# Designing an antibody against a DUF2249 domain-containing protein

The target, a DUF2249 domain-containing protein from Campylobacterota: MNILRKKDSEKIPKIPKERIDLPGATLPFFKYEEEGLTCFEFNSTKSDPPIPMVNAMRGLELIKRPEDRLVMQNMQEPMGLYPKIAETFEWEVTVLENSDMQIVFKLK

The starting antibody Fv, each chain numbered sequentially: VH: EVQLVESGGGLVQPGGSLRLSCAASGFTISDYAIHWVRQAPGKGLEWVGALDTDGNTLYNSNLKSRFTISRDTSKNTVYLQMNSLRAEDTAVYYCARKSRYRGDNGLLYWGQGTLVTVSS VL: DIQMTQSPSSLSASVGDRVTITCRASESVGNLLSWYQQKPGKAPKLLIYNANKLASGVPSRFSGSGSGTDFTLTISSLQPEDFATYYCKQNNMAPITFGQGTKVEIK

Here is the predicted structure of the unmutated complex.
């Protein structure tokens, strides 16, 4: 959740994110619901290759339905991932304020 | 000055165990991923595994979980525990640290290596 | 596992020659490819990272190119100190894998 609010209830409740146990992953994964979507999220912005790839590949296995999303935060676009998954998945990239990348994957 | 020094190599019988040390100076080991890479005599380089900044490990699955990487931050040292050693584990073992840039793949700092010989 | 295949396995060249070594990945590795030089009895030395970026202190006669599956290390004018074995390494997928090496001998 990236909503920041300064006034009117200084703290807003964040969307509840459930830590999930994902065998084969090396980073924490979180699950949450947002705007009718089921989102699975991990953050590899402080990890070196091949750790972002290990976790992205494992996370993509969770994406079974059209409303499922994998949310990846990373230092750069995972260019080595895209050719491996482009037949099955599509993605959107957002550059974050700190110059990290958010990549959101879904089924084609 | 960034420096890595491996130690603990030697002669060991098949089925034996050995623990290698990688002593670091010039940086804090918990701030960087540390890799182990080995090279059998006259052969090429083979990745053994890595320990990341959060203490998570990643291993070459071809080594069948016989090796464990750990660290002791109070000694600024990373360890490679090798169990059930086989003749094919005979190699020089290097530890290596990447450059400052996260997301790149270069192993910039290497130790001198320590030789492990597995022989009857 | 991603297999990294170097070509040639060995070569002999004269000082001043342009030397080209190739590395082919069995599947895409993006730009997560690095090149190393290793002299007998020494640890490897990083030359090129992220496919085409020169490591600090490495002479400018070394350059890297390529992306995806096909990569090249070029030495524009071979020097006597360039006698060594050269390795490529991919970091895209675990296990991290190296090419089998290319031995460069100076005539």
């Amino acid at each position: 959740m990236n909503i920041l609010r300064k006034k009117d209830s200084e703290k807003i409740p964040k969307i509840p994110k459930e830590r999930i146990d994902l065998p084969g992953a090396t980073l924490p994964f979180f699950k949450y619901e947002e705007e009718g979507l089921t989102c699975f999220e991990f953050n590899s912005t402080k990890s070196d290759p091949p750790i972002p790839m290990v976790n992205a590949m494992r996370g993509l296995e969770l994406i079974k339905r059209p409303e499922d999303r994998l949310v990846m935060q990373n230092m750069q676009e995972p260019m080595g991932l895209y050719p491996k998954i482009a037949e099955t998945f599509e993605w959107e990239v957002t550059v974050l304020e700190n110059s990290d990348m958010q990549i959101v994957f879904k089924l084609k | 000055e960034v420096q890595l020094v491996e130690s603990g190599g030697g002669l060991v019988q098949p089925g034996g165990s050995l623990r290698l040390s990688c002593a670091a100076s010039g940086f804090t080991i918990s701030d960087y991923a540390i890799h182990w890479v080995r090279q059998a005599p006259g052969k090429g380089l083979e990745w053994v595994g890595a320990l990341d900044t959060d203490g998570n490990t990643l291993y070459n699955s071809n080594l069948k979980s016989r090796f464990t990487i750990s660290r002791d931050t109070s000694k600024n040292t990373v360890y490679l525990q090798m169990n059930s050693l086989r003749a094919e584990d005979t190699a020089v073992y290097y530890c290596a640290r990447k450059s400052r840039y996260r997301g790149d793949n270069g192993l910039l700092y290497w130790g001198q290596g320590t030789l492990v010989t597995v022989s009857s | 596992d991603i297999q990294m295949t170097q070509s040639p396995s060995s070569l002999s060249a004269s000082v001043g020659d342009r030397v080209t070594i190739t590395c082919r990945a069995s599947e895409s590795v993006g730009n997560l490819l690095s090149w190393y030089q290793q002299k007998p009895g020494k640890a490897p030395k990083l030359l090129i990272y992220n496919a085409n970026k020169l490591a600090s202190g490495v002479p400018s006669r070394f350059s890297g190119s390529g992306s995806g599956t096909d990569f090249t290390l070029t030495i524009s004018s071979l020097q006597p100190e360039d006698f060594a074995t050269y390795y490529c390494k991919q970091n895209n997928m675990a296990p991290i894998t190296f090419g089998q090496g290319t031995k460069v001998e100076i005539k």

All structures and outcomes here are computed predictions, untested by experiment.

## Light-chain N91K + A94F + I96M

Do these replacements sacrifice predicted binding strength? Yes, a great deal. In the starting antibody, our template, light-chain N91 hydrogen-bonds to the target's P49 backbone, while A94 and I96 lie by its P50. The variant cannot be placed reliably, perhaps because larger side chains crowd these prolines.

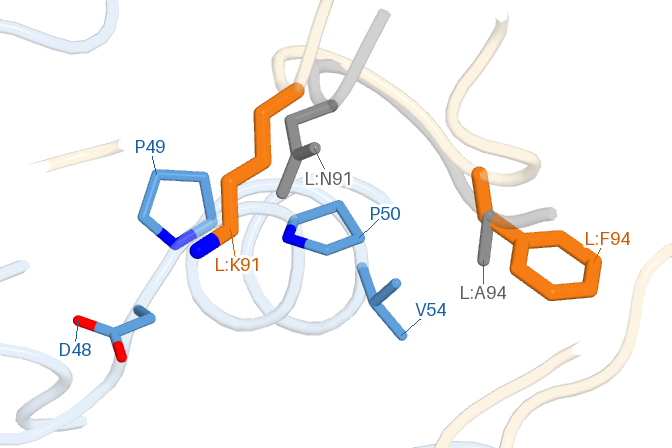
Light-chain N91K + A94F near the target's P49 and P50, with old side chains gray, new ones orange and target residues blue. The close-ups each come from a single predicted structure, whose polar contacts are dashed; a bond that most other predictions lack is treated as absent in the text.

## Light-chain S28G + L32D + N92Y

Should I expect these replacements to leave binding intact, or change it? Change it, much for the worse, with no dependable pose predicted. Originally, light-chain S28 meets the target's P83 and K84, L32 its P49, and N92 its G80. Putting a charge against proline may be costly, but no replacement is isolated.

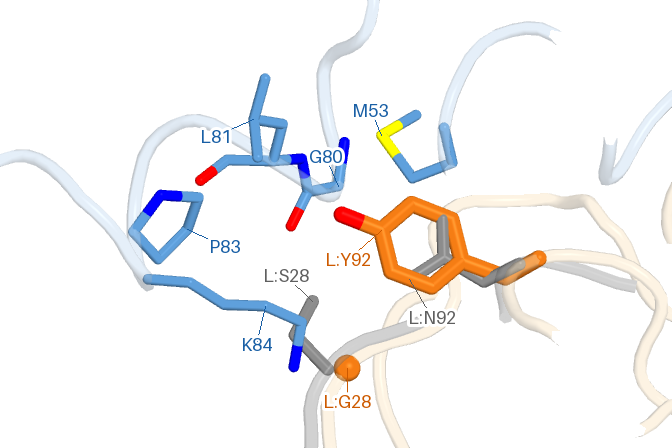
Light-chain N92Y + S28G near the target's G80, P83 and K84.

## Heavy-chain L58R + light-chain V29L

Where does this design land relative to the template? Far below it in the predictions. Heavy-chain L58 rests on the target's P50 and V54, and light-chain V29 grazes its G80. The new pose is uncertain, though charged arginine seems a poor match for leucine's nonpolar neighbors.

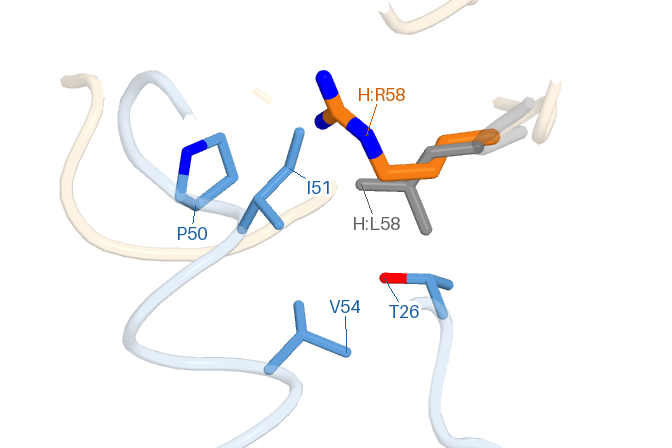
Heavy-chain L58R near the target's P50, I51 and V54.

## Heavy-chain A33M + light-chain G30Q

Does this pair sacrifice modelled strength? No, strength improves greatly, and this becomes the template. Heavy-chain A33 only brushes the target's D48, whereas methionine reaches its hydrophobic I51. Light-chain Q30 adds packing against the target's M79 and G80, plus a hydrogen bond to the M79 backbone. Either could drive the gain, which comes despite heavy-chain K98 losing its salt bridge to the target's D48.

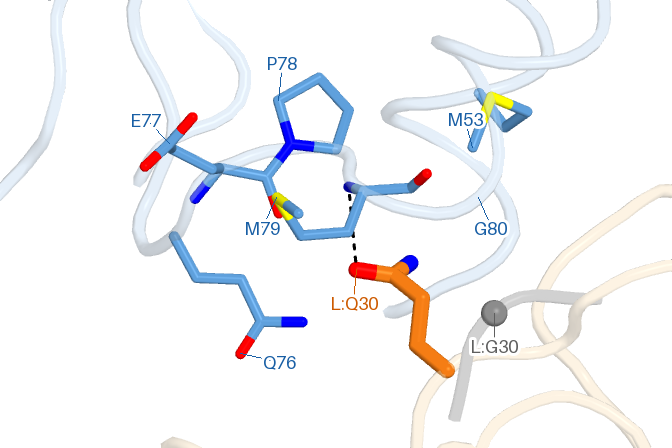
Light-chain G30Q near the target's M79 and G80.

## Heavy-chain K98I

Should I expect K98I to preserve binding, or change it? The prediction is a large change for the worse. Both side chains touch the target's D48, but isoleucine offers that acid no positive charge, a plausible cost even without a salt bridge. Heavy-chain N105 and light-chain A94 also lose the target's P49 and P50, respectively.

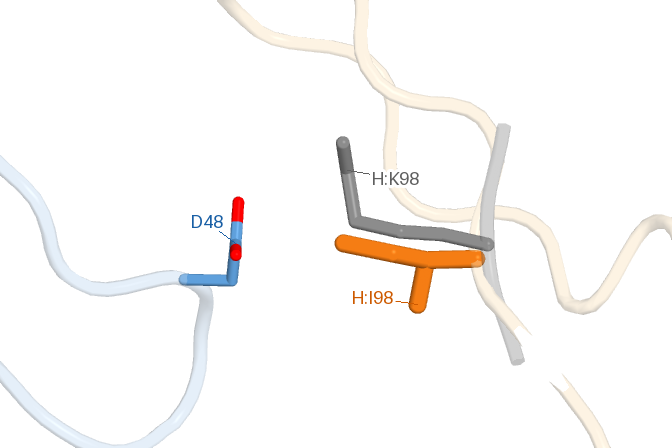
Heavy-chain K98I beside the target's D48.

## Light-chain Q30L + N31Q

Where does this pair land against the template? Far below it, as modelled. Leucine keeps the packing on the target's M79 and G80 but cannot make glutamine's hydrogen bond, and Q31 loses a faint contact with the target's Q76. Heavy-chain L58 also leaves the target's P50 and I51, suggesting a wider disturbance.

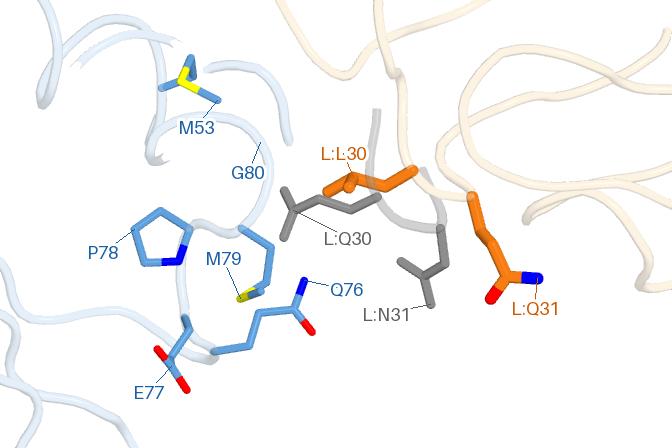
Light-chain Q30L + N31Q near the target's Q76, M79 and G80.

## Heavy-chain G103L

Does G103L sacrifice predicted strength? Yes, plainly. Glycine only skims the target's M75, while leucine packs against M75 and Q76, so the contacts do not explain the loss.

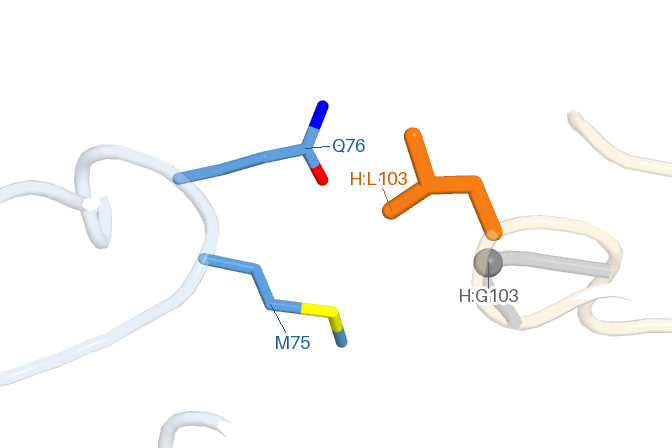
Heavy-chain G103L beside the target's M75 and Q76.

## Heavy-chain G103L + light-chain Q30G + N91S

Should I expect this combination to leave binding intact? No, it is predicted to improve, and becomes the template. Heavy-chain L103 again covers the target's M75 and Q76. The smaller light-chain residues give up hydrogen bonds to the target's M79 and P49, while light-chain S28 and N92 regain theirs to its K84 and G80 backbones. Since G103L alone hurts, the trimming may let the antibody settle differently.

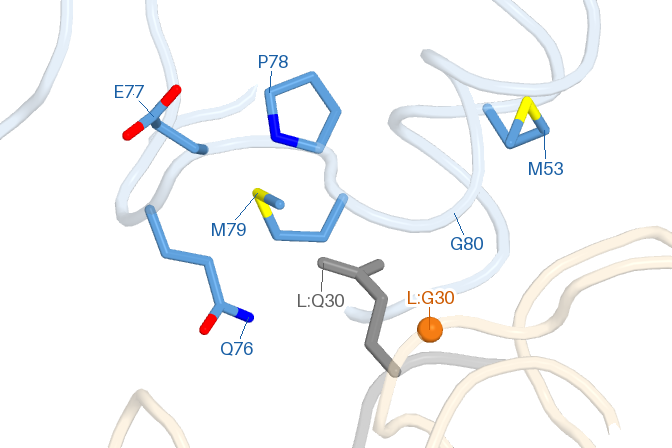
Light-chain Q30G near the target's M79 and G80.

## Heavy-chain K98R + L103V + light-chain N92S

Where does this trio land relative to the template? Below it, by prediction. Heavy-chain R98 gains a salt bridge to the target's D48, but the shorter V103 and light-chain S92 loosen contact with its M75 and G80. Heavy-chain R102 also trades a salt bridge to the target's D100 for a potentially repulsive spot near its K46.

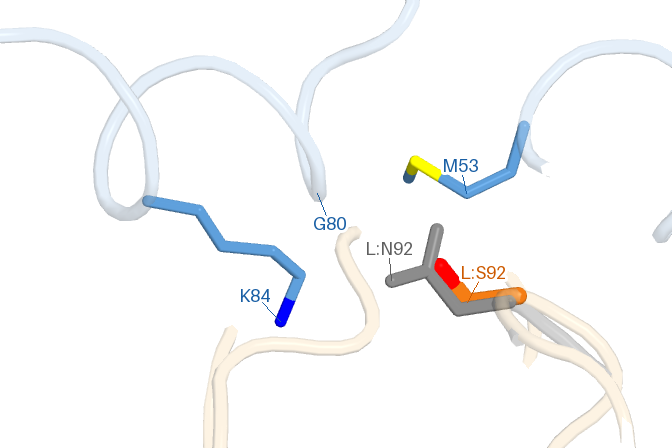
Light-chain N92S near the target's M53, G80 and K84.

## Heavy-chain N56K

Does N56K sacrifice computed strength? No, strength is about preserved, and the template stays. Asparagine hydrogen-bonds to the target's T26 backbone, while lysine hardly reaches that residue, so the bond appears dispensable.

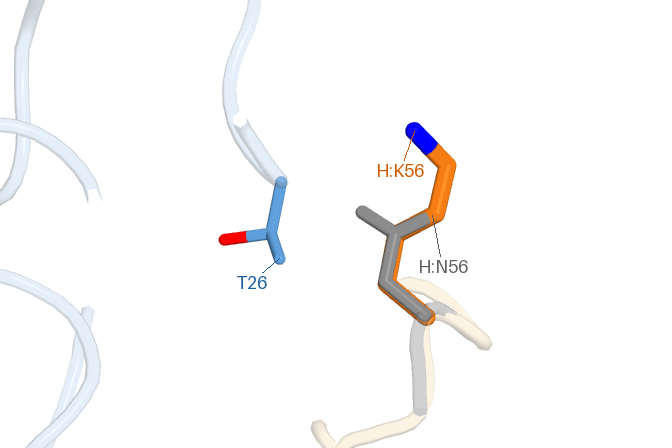
Heavy-chain N56K beside the target's T26.

## Light-chain N92V

Should I expect N92V to leave binding intact, or change it? Change it, for the worse, the model says. Asparagine packs and hydrogen-bonds at the target's G80, whereas valine only grazes its P50, M53 and G80. A branched, nonpolar side chain may suit this spot poorly.

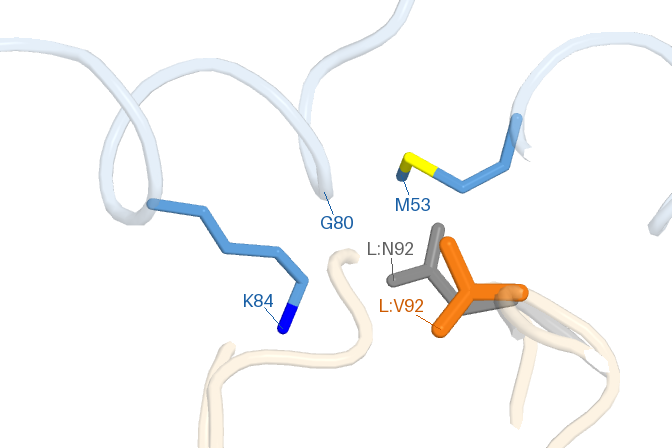
Light-chain N92V near the target's M53, G80 and K84.

## Heavy-chain T53D + Y101E + light-chain M93N

Where does this design land? About on par in the predictions, leaving the template unchanged. Heavy-chain position 53 still just brushes the target's K46, and 101 makes no lasting contact either way. Light-chain N93 gives up methionine's packing on the target's M53 and K84 with little net effect.

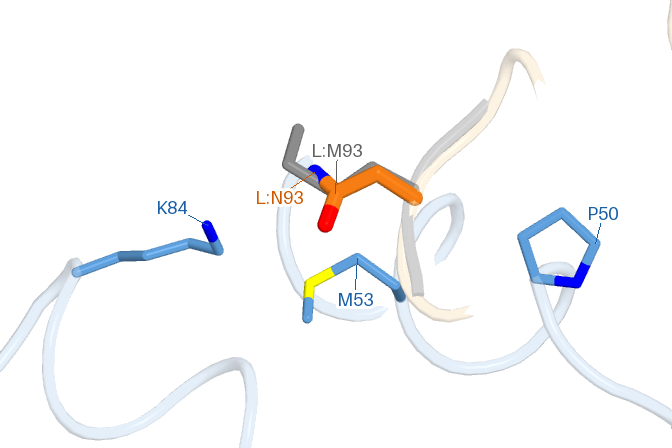
Light-chain M93N near the target's P50, M53 and K84.

## Heavy-chain D52T + light-chain S28A

Does this pair sacrifice predicted strength? No, it roughly holds, and the template stays. Heavy-chain T52 sits closer against the target's I51 than aspartate does. Light-chain A28 keeps serine's contact with the target's P83 and its hydrogen bond to K84, which uses the antibody's backbone and needs no hydroxyl.

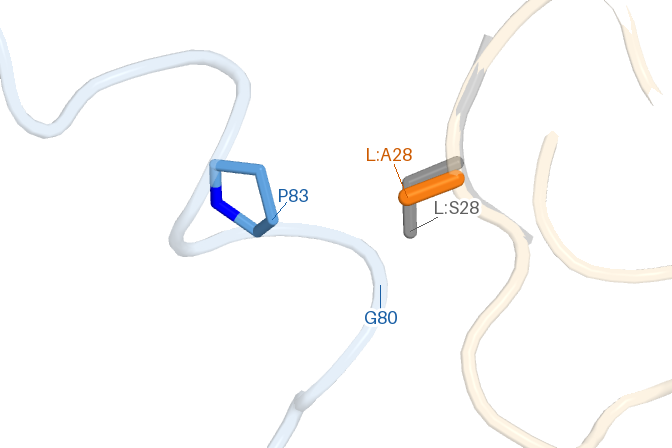
Light-chain S28A near the target's G80 and P83.

## Heavy-chain N56L + R102L + light-chain S91P

Should I expect binding to stay intact here? No, it is predicted to worsen sharply. Heavy-chain L102 still touches the target's M75 but loses arginine's salt bridge to D100 and hydrogen bond to T45. Heavy-chain L56 drops the bond to the target's T26, and light-chain P91 presses on its P49 as N92 leaves its G80. With N56K tolerated, positions 102 and 91 are the likelier causes.

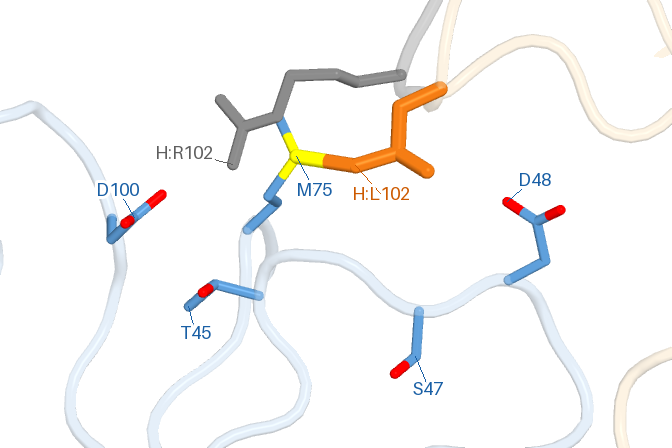
Heavy-chain R102L near the target's T45, M75 and D100.

## Heavy-chain L58I + light-chain A94Y

Where does this pair land against the template? Below it, as computed. Heavy-chain I58 loses leucine's hold on the target's P50, I51 and V54, while light-chain Y94 extends from that P50 to V54. Heavy-chain M33 also leaves the target's I51. The patch seems sensitive to shape as well as hydrophobicity.

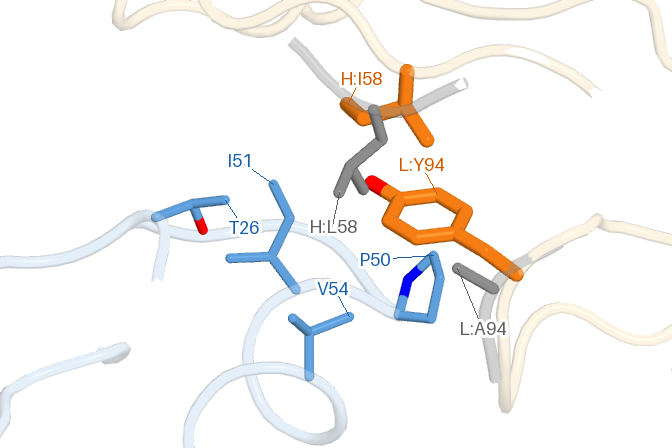
Light-chain A94Y + heavy-chain L58I near the target's P50, I51 and V54.

## Light-chain N92D

Does N92D sacrifice predicted strength? No, strength improves, giving a new template. Aspartate loses asparagine's hydrogen bond to the target's G80 and only lightly touches its surroundings, including K84. Valine loses that bond too but fares worse, so attraction to the lysine may be the difference. The contacts leave this unsettled: D92 forms no salt bridge, and light-chain E27 loses its own to that lysine.

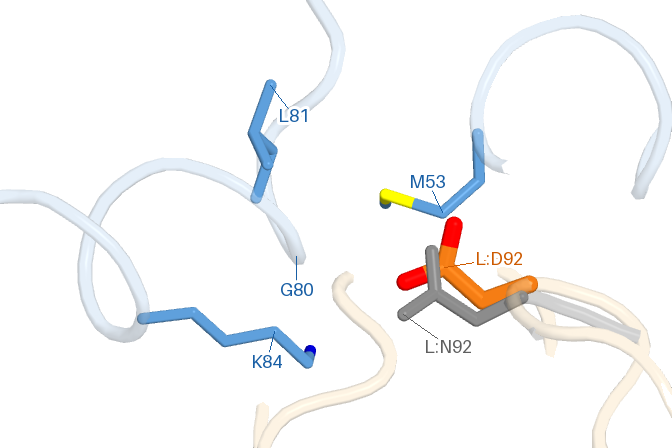
Light-chain N92D near the target's G80, L81 and K84.

## Light-chain S91N

Should I expect S91N to leave binding intact, or change it? Leave it about intact, by prediction, so serine stays. Both small polar residues skim the target's P49 and P50, and heavy-chain N105 regains contact with that P49 without evident benefit.

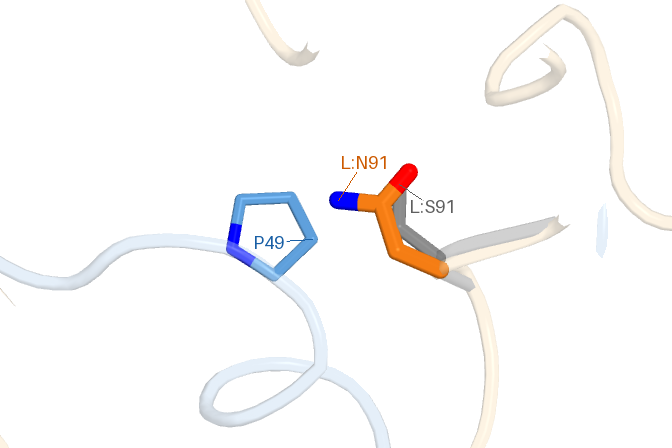
Light-chain S91N beside the target's P49.

## The best design and what the target wants

The best design carries heavy-chain A33M + G103L and light-chain N91S + N92D, with light-chain position 30 back to glycine. It has a confidently modelled interface and is predicted to bind far better than the start.

Its sequence: VH: EVQLVESGGGLVQPGGSLRLSCAASGFTISDYMIHWVRQAPGKGLEWVGALDTDGNTLYNSNLKSRFTISRDTSKNTVYLQMNSLRAEDTAVYYCARKSRYRLDNGLLYWGQGTLVTVSS VL: DIQMTQSPSSLSASVGDRVTITCRASESVGNLLSWYQQKPGKAPKLLIYNANKLASGVPSRFSGSGSGTDFTLTISSLQPEDFATYYCKQSDMAPITFGQGTKVEIK

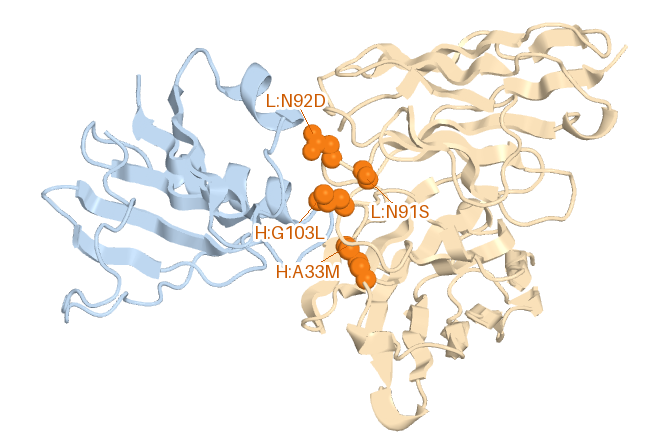
The final complex, with the target pale blue, the antibody pale orange and side chains that differ from the start as orange spheres.

The predictions favor well-fitted nonpolar cover for the target's P49, P50 and I51, supplied by heavy-chain M33 and L58 and light-chain L32, A94 and I96. Heavy-chain L103 covers the target's M75 and Q76, but succeeds only alongside light-chain replacements.

Around this patch, they favor complementary charge: heavy-chain K98 by the target's D48, heavy-chain R102 by its D100, and light-chain D92 near its K84. Light-chain position 91 accepts serine or asparagine, while heavy-chain 56 and light-chain 28 and 93 appear forgiving.

They argue against isoleucine at heavy-chain 98 and valine at light-chain 92. On weaker evidence from combined replacements, they also disfavor removing heavy-chain R102, replacing heavy-chain L58, and putting bulk or charge against the target's P49 and P50.